Minibinder variants against a Streptomyces 4-hydroxybenzoyl-CoA thioesterase

The target is 4-hydroxybenzoyl-CoA thioesterase from an unclassified Streptomyces.

Target sequence: MTKLPLFHSTVRPEWVDYNGHMSEAFYVLVFGHATDALMIETGLGSGYRESTGCSLYTVESHVRYLREVPEATHLAVRTRVLGAAERKARFVHEMYVVCEPGSEPLPDAGPVATTELLAVHVDQRAGRATEFPDTVRHRFSELTEAAPSWAGRSIRAVT

Starting binder sequence: GNDNIAEVTIDVPKFDEDKLRKRLREIKAKGIREVTLRLVADKTGDWRKMHQQLVNVQQALALAVKQEGLKLLELSSVVR

Co-folded model of the target and the binder:
Amino acid sequence: MTKLPLFHSTVRPEWVDYNGHMSEAFYVLVFGHATDALMIETGLGSGYRESTGCSLYTVESHVRYLREVPEATHLAVRTRVLGAAERKARFVHEMYVVCEPGSEPLPDAGPVATTELLAVHVDQRAGRATEFPDTVRHRFSELTEAAPSWAGRSIRAVT
Amino acid sequence: GNDNIAEVTIDVPKFDEDKLRKRLREIKAKGIREVTLRLVADKTGDWRKMHQQLVNVQQALALAVKQEGLKLLELSSVVR
């Protein structure tokens, strides 16, 4: 499949503060799960780490908190790969409210939060950045799309 | 800039929660209610340990901002 599936989550009671809204830390947790899903789709999941000692590490991130969400809100996270180079990948997540678990956001919906990420492929045993395998680099290339209009204010494009 | 948004930069190796909370209270005392936070971490040879430290500090920051009654607009981090 040449398109990333949405990552779905529902706001749990323990994620909600005394005001009835999801705490900022749990937006980051949900984005982290969306990053894990991207890693699985590109061949960088836990099995890859276990067999190679390599993994993808975020070295720069910028989260925007745009709208509060209450308990039991159904969320969908859209992930967009914006580019990959020899040892780095740039991608974003857009978090949306959806009407039903597993459904698509409405066409006019704006995200309730966004993040921009720059990540480096690291050989954990050597403690240094290393080249993506060709298969992984190819998957990132297949998934790469144009940056959304809100992206690019903080993290440079990779070429 | 916007006088009603405070920007706070945290050097992760020197993170001190008591100093952060004091700074947030000073921001609140000036009538400011919205905050952006920027974390700066240094590379280490142990990427797993560095990542865990960054995650722990991010969580402590977000919680501290919320507990002081402030609104967190943006949270950014960079490894140098």

Each verdict on binding comes from assessing a predicted interface, so structures and outcomes alike are computed, not measured.

Design 1, H51I+L73Y, underperforms the starting binder, the initial reference, in silico. On the binder's second helix, I51 rests against target Y57 as histidine did, and loop residue Y73 keeps the backbone hydrogen bond to target Y65. Binder S77 loses a hydrogen bond to target S61, but the contacts do not show which substitution is responsible.

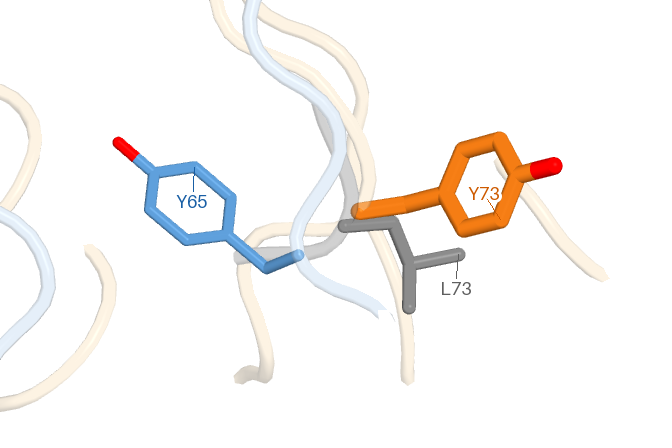
L73Y beside target Y65, with the old side chain in gray, the new one in orange and the target in blue. Each close-up shows one of several predicted models, with close polar atoms joined by dashes; a bond that most other predictions lack is treated as absent in the text.

Design 2, S76T, leaves predicted binding about the same. On the binder's third strand, serine lies against target H62, whereas the branched threonine only grazes H62 and S61. Binder E74 gains contact with target H62, while binder W47 loses its hold on target G127 and S77 loses a hydrogen bond. The reference stays.

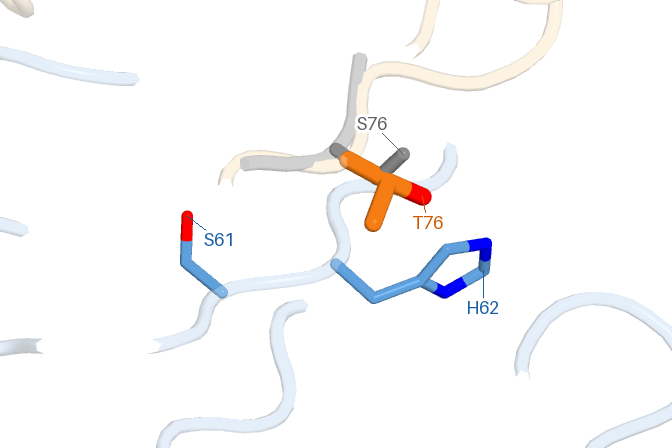
S76T with target S61 and H62.

Design 3, L73W+E74M, performs on a par with the reference in silico. Binder W73 retains the bond to target Y65, which uses main-chain atoms and so probably asks little of the side chain. M74 lies along target R64 as glutamate did, suggesting that a negative charge is dispensable here. Neither substitution is kept.

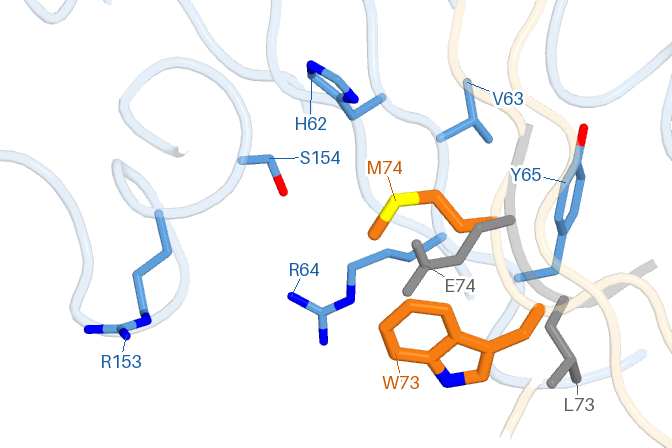
L73W+E74M among target H62, V63, R64, Y65, R153 and S154.

Design 4, W47E+R48W, is predicted to impair binding severely. In the reference, binder W47 on the second helix spreads its ring over target Y57, V59, V122 and G127 and hydrogen bonds to the G127 backbone. Glutamate keeps only Y57, and the binder shifts on the target. R48W removes a positive charge near target R49 but makes no lasting contact. A charge on a largely nonpolar patch is a plausible cause, though the two changes are not separated.

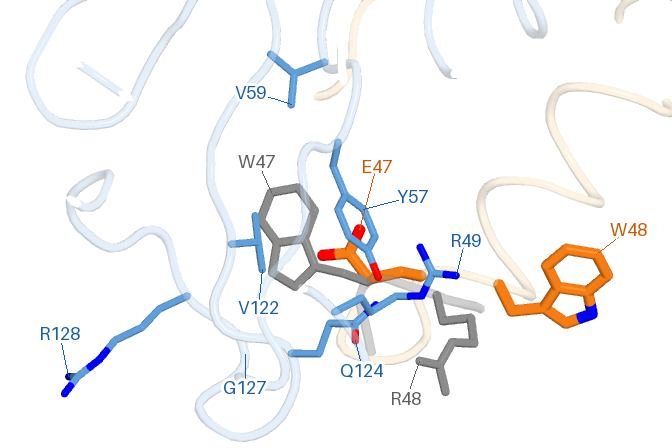
W47E+R48W with target R49, Y57, V59, V122, Q124, G127 and R128.

Design 5, K66S, outperforms the reference in silico. The lysine on the binder's second helix lay against target D17 and formed salt bridges with D17 and E24. Serine makes a hydrogen bond to D17 instead, and binder E74 gains contact with target H62. A short polar group may fit beside this acidic loop more easily than a long, flexible one, even at the cost of charge pairing. K66S is carried forward in the new reference.

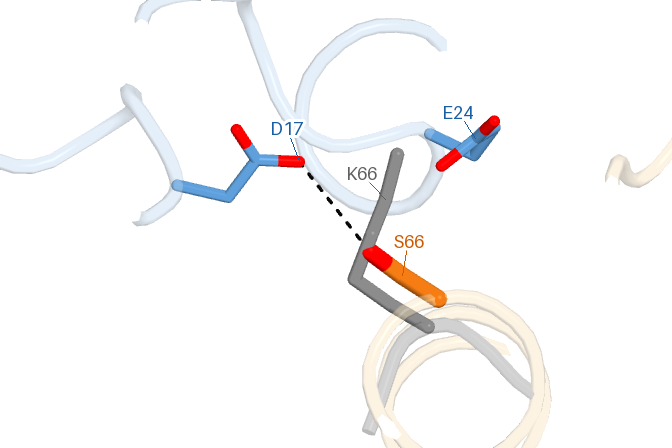
K66S next to target D17 and E24.

Design 6, R38L+Q67M, is about as likely to bind as the reference, by the model, and is set aside. Binder R38 only brushed target I155, and leucine has no stable partner. M67 skims target Y18 as glutamine did. Binder E74 trades target H62 for a salt bridge with target R153, while binder S76 takes up a hydrogen bond to H62.

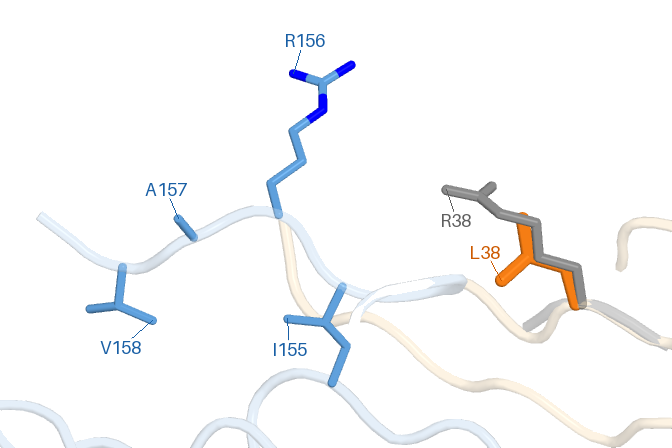
R38L near target I155, R156, A157 and V158.

Design 7, R38V+L73K, brings no clear change in predicted binding, so the reference stands. Binder V38 gives up the faint contact with target I155, and K73 preserves the backbone bond to target Y65. Binder E74 again pairs with target R153, and S66 loses its bond to target D17. Position 73 appears to accept a charged side chain as well as an aromatic one.

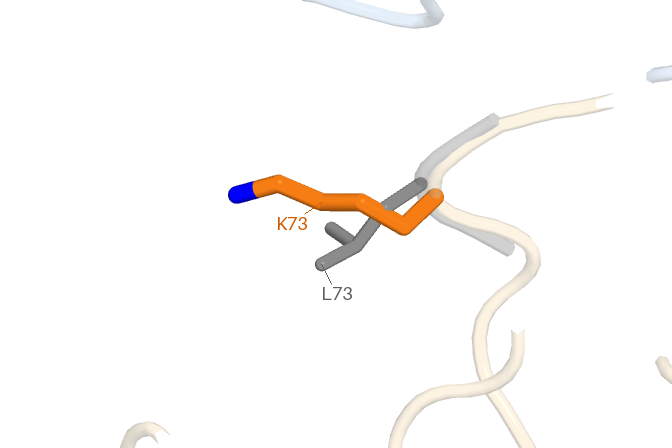
L73K, with no target residue close enough to be drawn.

Design 8, W47E+S77T, underperforms by a wide margin in silico. Binder E47 scarcely reaches target Y57, V122 and G127, and the hydrogen bond to G127 is gone. T77 keeps serine's bonds to target S61 and adds another to its backbone. With the strand still paired, and W47E shared with design 4, position 47 is the likelier source of the loss.

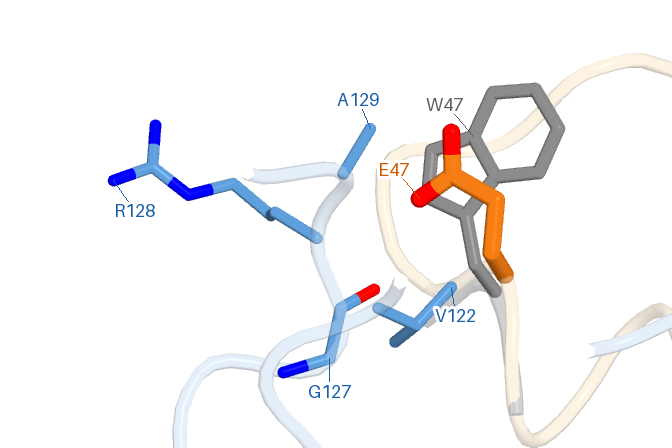
W47E with target V122, G127, R128 and A129, the old binder laid onto the new pose.

Design 9, H51L+S66F, is much less likely to bind, by the model. Binder L51 still meets target Y57, but binder W47 no longer does. F66 replaces the hydrogen bond to target D17 with a ring pressed against D17 and Y18. Either a disturbed fit around Y57 or nonpolar bulk beside an aspartate could explain the drop.

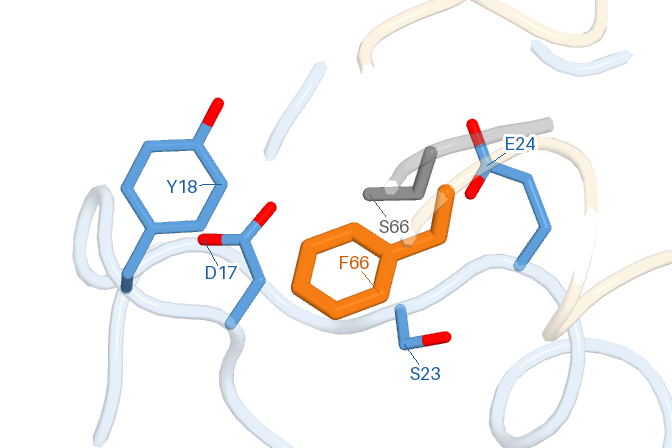
S66F with target D17, Y18, S23 and E24.

Design 10, W47N+L72I, is predicted to impair binding greatly. Of tryptophan's partners, binder N47 retains only target Y57, while I72 contacts target E24 and Y65 as leucine did. Binder A62 and S66 lose contacts with target E24 and D17, respectively. Asparagine is neutral, so lost nonpolar contact at 47 may matter even without a charge, although L72I could contribute.

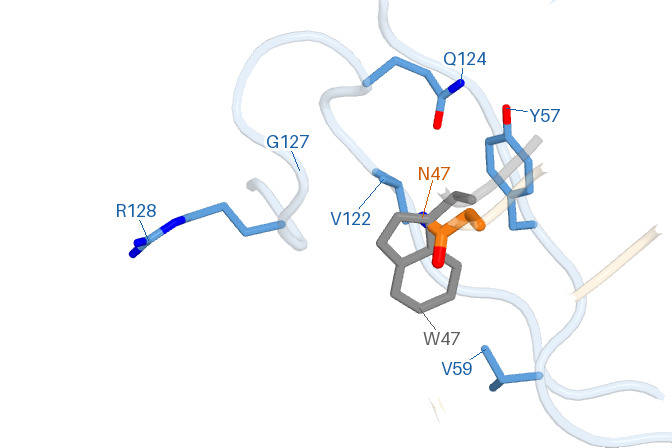
W47N among target Y57, V59, V122, Q124, G127 and R128.

Design 11, G45S+K71H, roughly matches the reference in silico. Both positions are in binder loops. S45 grazes target Q124 and G127 as glycine did, and H71 just reaches target E68 where lysine had no regular partner. These contacts seem too peripheral to matter, and neither substitution is retained.

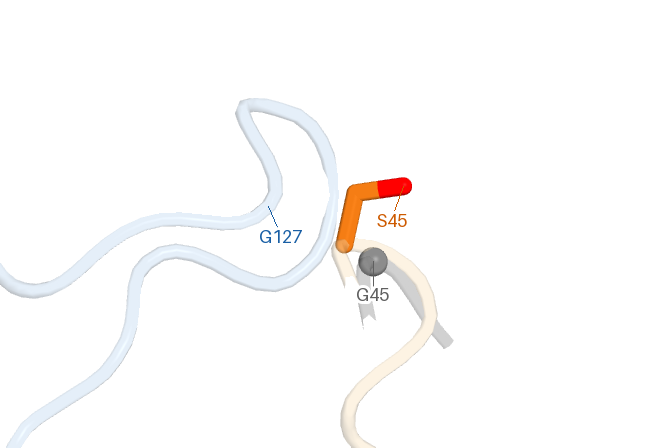
G45S beside target G127.

Design 12, S76T+V78Y, leaves predicted binding essentially unchanged. Binder T76 stays against target H62, and Y78 keeps valine's contact with target E60 while extending to R156 and V158. Covering more surface here brings no evident benefit, and the reference is unchanged.

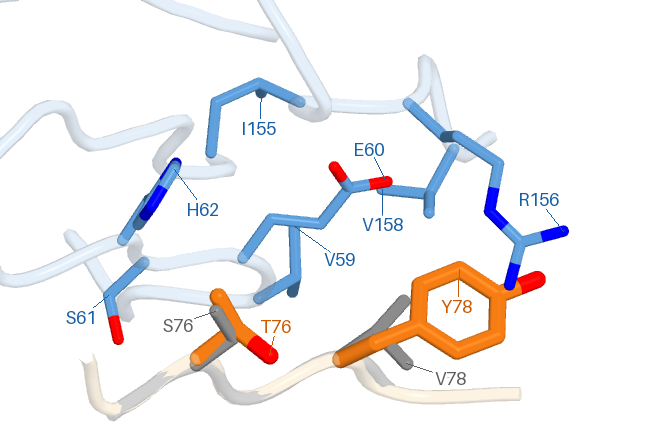
S76T+V78Y with target V59, E60, S61, H62, I155, R156 and V158.

Design 13, W47V+Q67W, comes out level with the reference in silico and is not adopted. Binder V47 settles against target V120 and V122 and forms a main-chain hydrogen bond with G127. Binder M50 and L54 now meet target V59, and H51 bonds to the backbone of target T58. W67 loses glutamine's light touch on target Y18. Unlike glutamate or asparagine, valine keeps position 47 nonpolar, and its neighbors appear to make up for its smaller size.

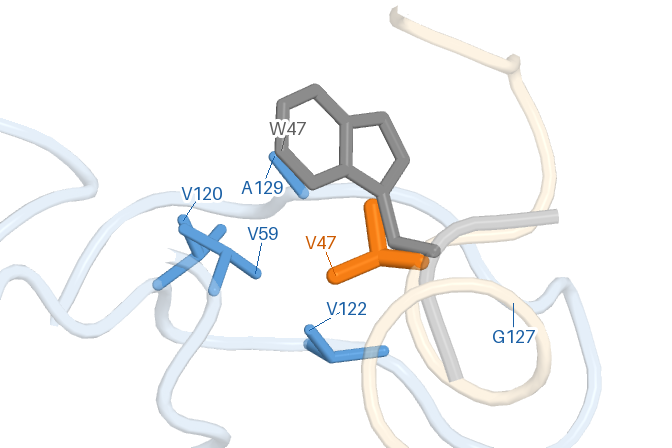
W47V with target V59, V120, V122, G127 and A129, the old binder laid onto the new pose.

Design 14, Q59F+L72Y, is predicted to improve binding. On the binder's second helix, glutamine touched target A25, and phenylalanine covers both A25 and F26, a nonpolar spot that should suit an aromatic ring. Y72 keeps leucine's partners, target E24 and Y65, while binder A62 loses E24. The F26 contact is an attractive explanation, but neither change is tested alone. Both enter the reference.

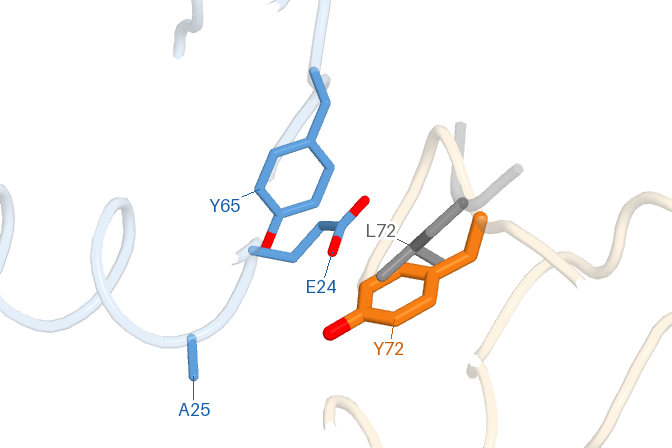
L72Y with target E24, A25 and Y65.

Design 15, H51F+L73I, strongly underperforms the new reference in silico. Binder F51 still lies on target Y57 and I73 still bonds to the backbone of target Y65, so the contacts do not explain the loss. Designs with isoleucine, leucine or phenylalanine at 51 all fall behind, hinting that histidine's shape or polarity matters, though each carries a second substitution.

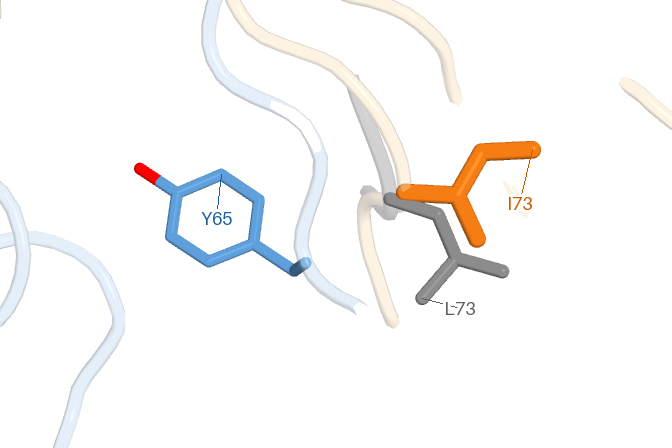
L73I next to target Y65.

Design 16, E7L+L75Y, is far less likely to bind, by the model. On the binder's first strand, L7 reaches target V158 where glutamate had no stable contact. On the third, Y75 keeps the backbone bond to target V63 and adds side-chain contact with it. The added contacts do not account for the decline, but the larger ring may crowd the paired strands.

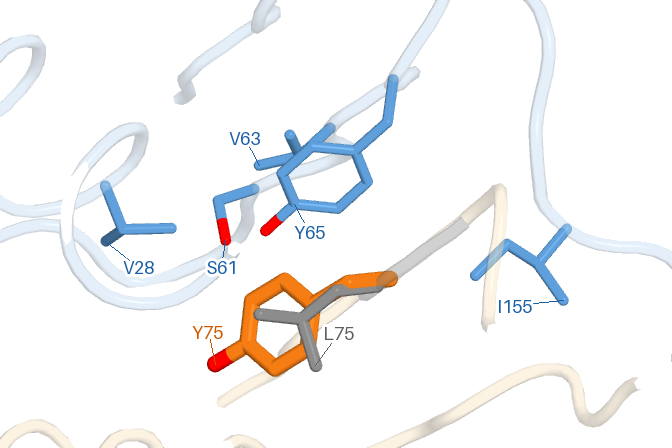
L75Y among target V28, S61, V63, Y65 and I155.

Design 17, L61A+Y72L, outperforms the reference in silico. Binder position 61 has no persistent target contact as either leucine or alanine, and the restored L72 meets target E24 and Y65 as tyrosine did. Binder L63 newly rests on target A25. A smaller residue at 61 may let the helix settle differently, or leucine may simply fit better at 72. This design becomes the reference.

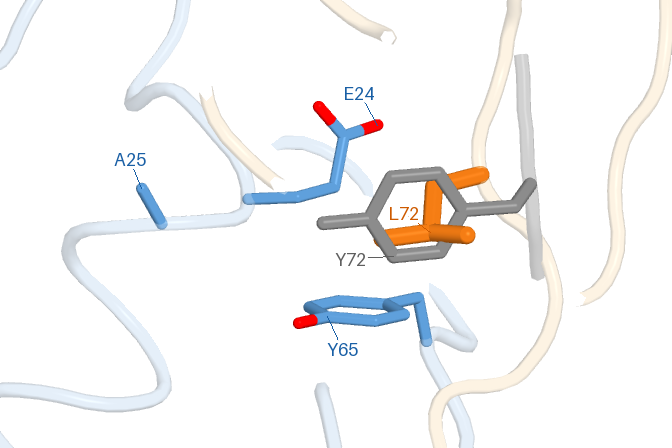
Y72L with target E24, A25 and Y65.

Design 18, L75F+V78N, is predicted to impair binding. Binder F75 keeps the backbone bond and presses on target V63, much as tyrosine did. N78 only skims target V59 and E60, where valine sat against E60, and binder L63 loses target A25. Crowding at 75 would fit both aromatic variants, but looser contact at 78 may also count.

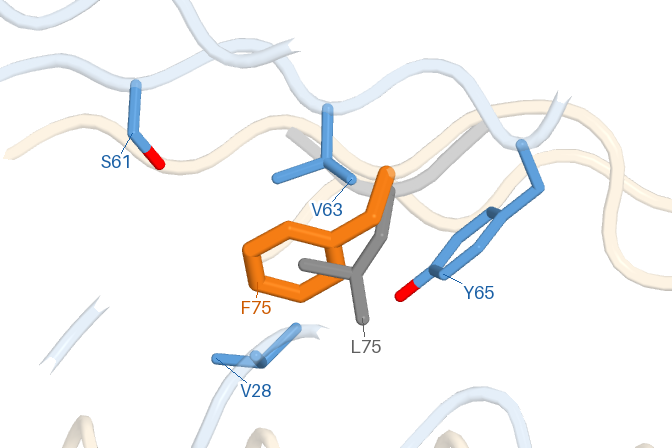
L75F with target V28, S61, V63 and Y65.

Design 19, L72H, is less likely to bind than the reference, by the model. Histidine keeps leucine's contacts with target E24 and Y65, and binder A62 regains E24, so no lost partner explains the result. The change is isolated, and it suggests that leucine suits the surface beside target Y65 better than a more polar ring does.

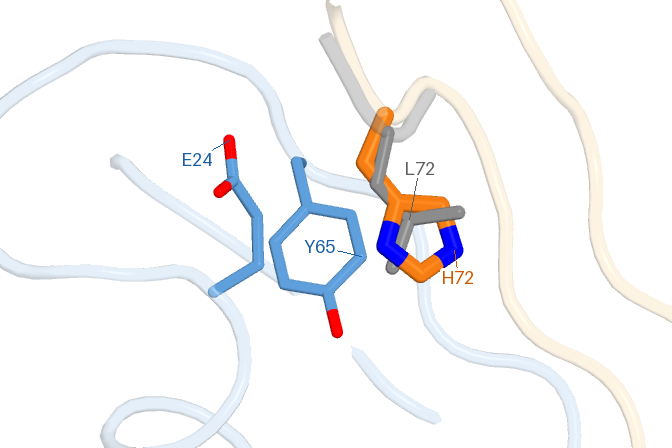
L72H beside target E24 and Y65.

The best overall is design 17, which differs from the start by Q59F+L61A+K66S and far outperforms it in silico, with a confidently predicted interface.

Final binder sequence: GNDNIAEVTIDVPKFDEDKLRKRLREIKAKGIREVTLRLVADKTGDWRKMHQQLVNVQFAAALAVSQEGLKLLELSSVVR

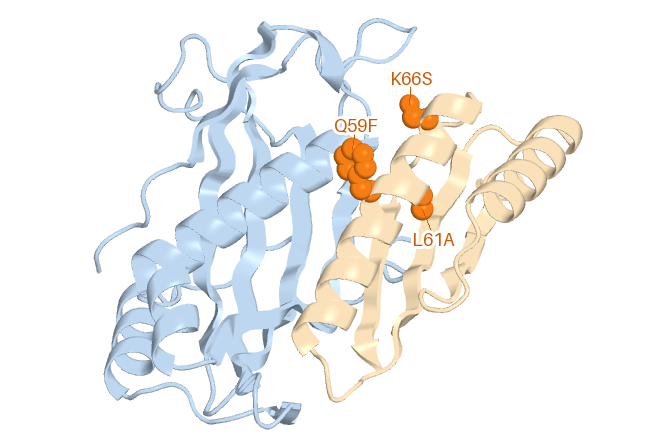
The whole final complex, with the target in pale blue, the binder in pale orange and the side chains that differ from the start as orange spheres.

The predictions favor a binder that pairs a strand with the target's own and lays a helix alongside. Binder residues 73, 75, 77 and 79 form backbone hydrogen bonds with target Y65, V63, S61 and V59. Side chains at 73, 74, 76 and 78 allow some variation, though none tried brings a gain. Leucine is favored at 75, where both designs with aromatic rings fall behind, and at 72, where histidine is best avoided.

On the helix, the predictions favor a nonpolar residue at binder position 47 for the patch around target V122: tryptophan, or valine with rearranged neighbors, and not glutamate or asparagine. Histidine is best left at 51 against target Y57. At 66, a small polar serine beside target D17 is preferred to lysine, the only gain traced to a single substitution, and phenylalanine there is suspect. Phenylalanine at 59, over target A25 and F26, and alanine at 61 complete the favored set, each supported only in combination with another change.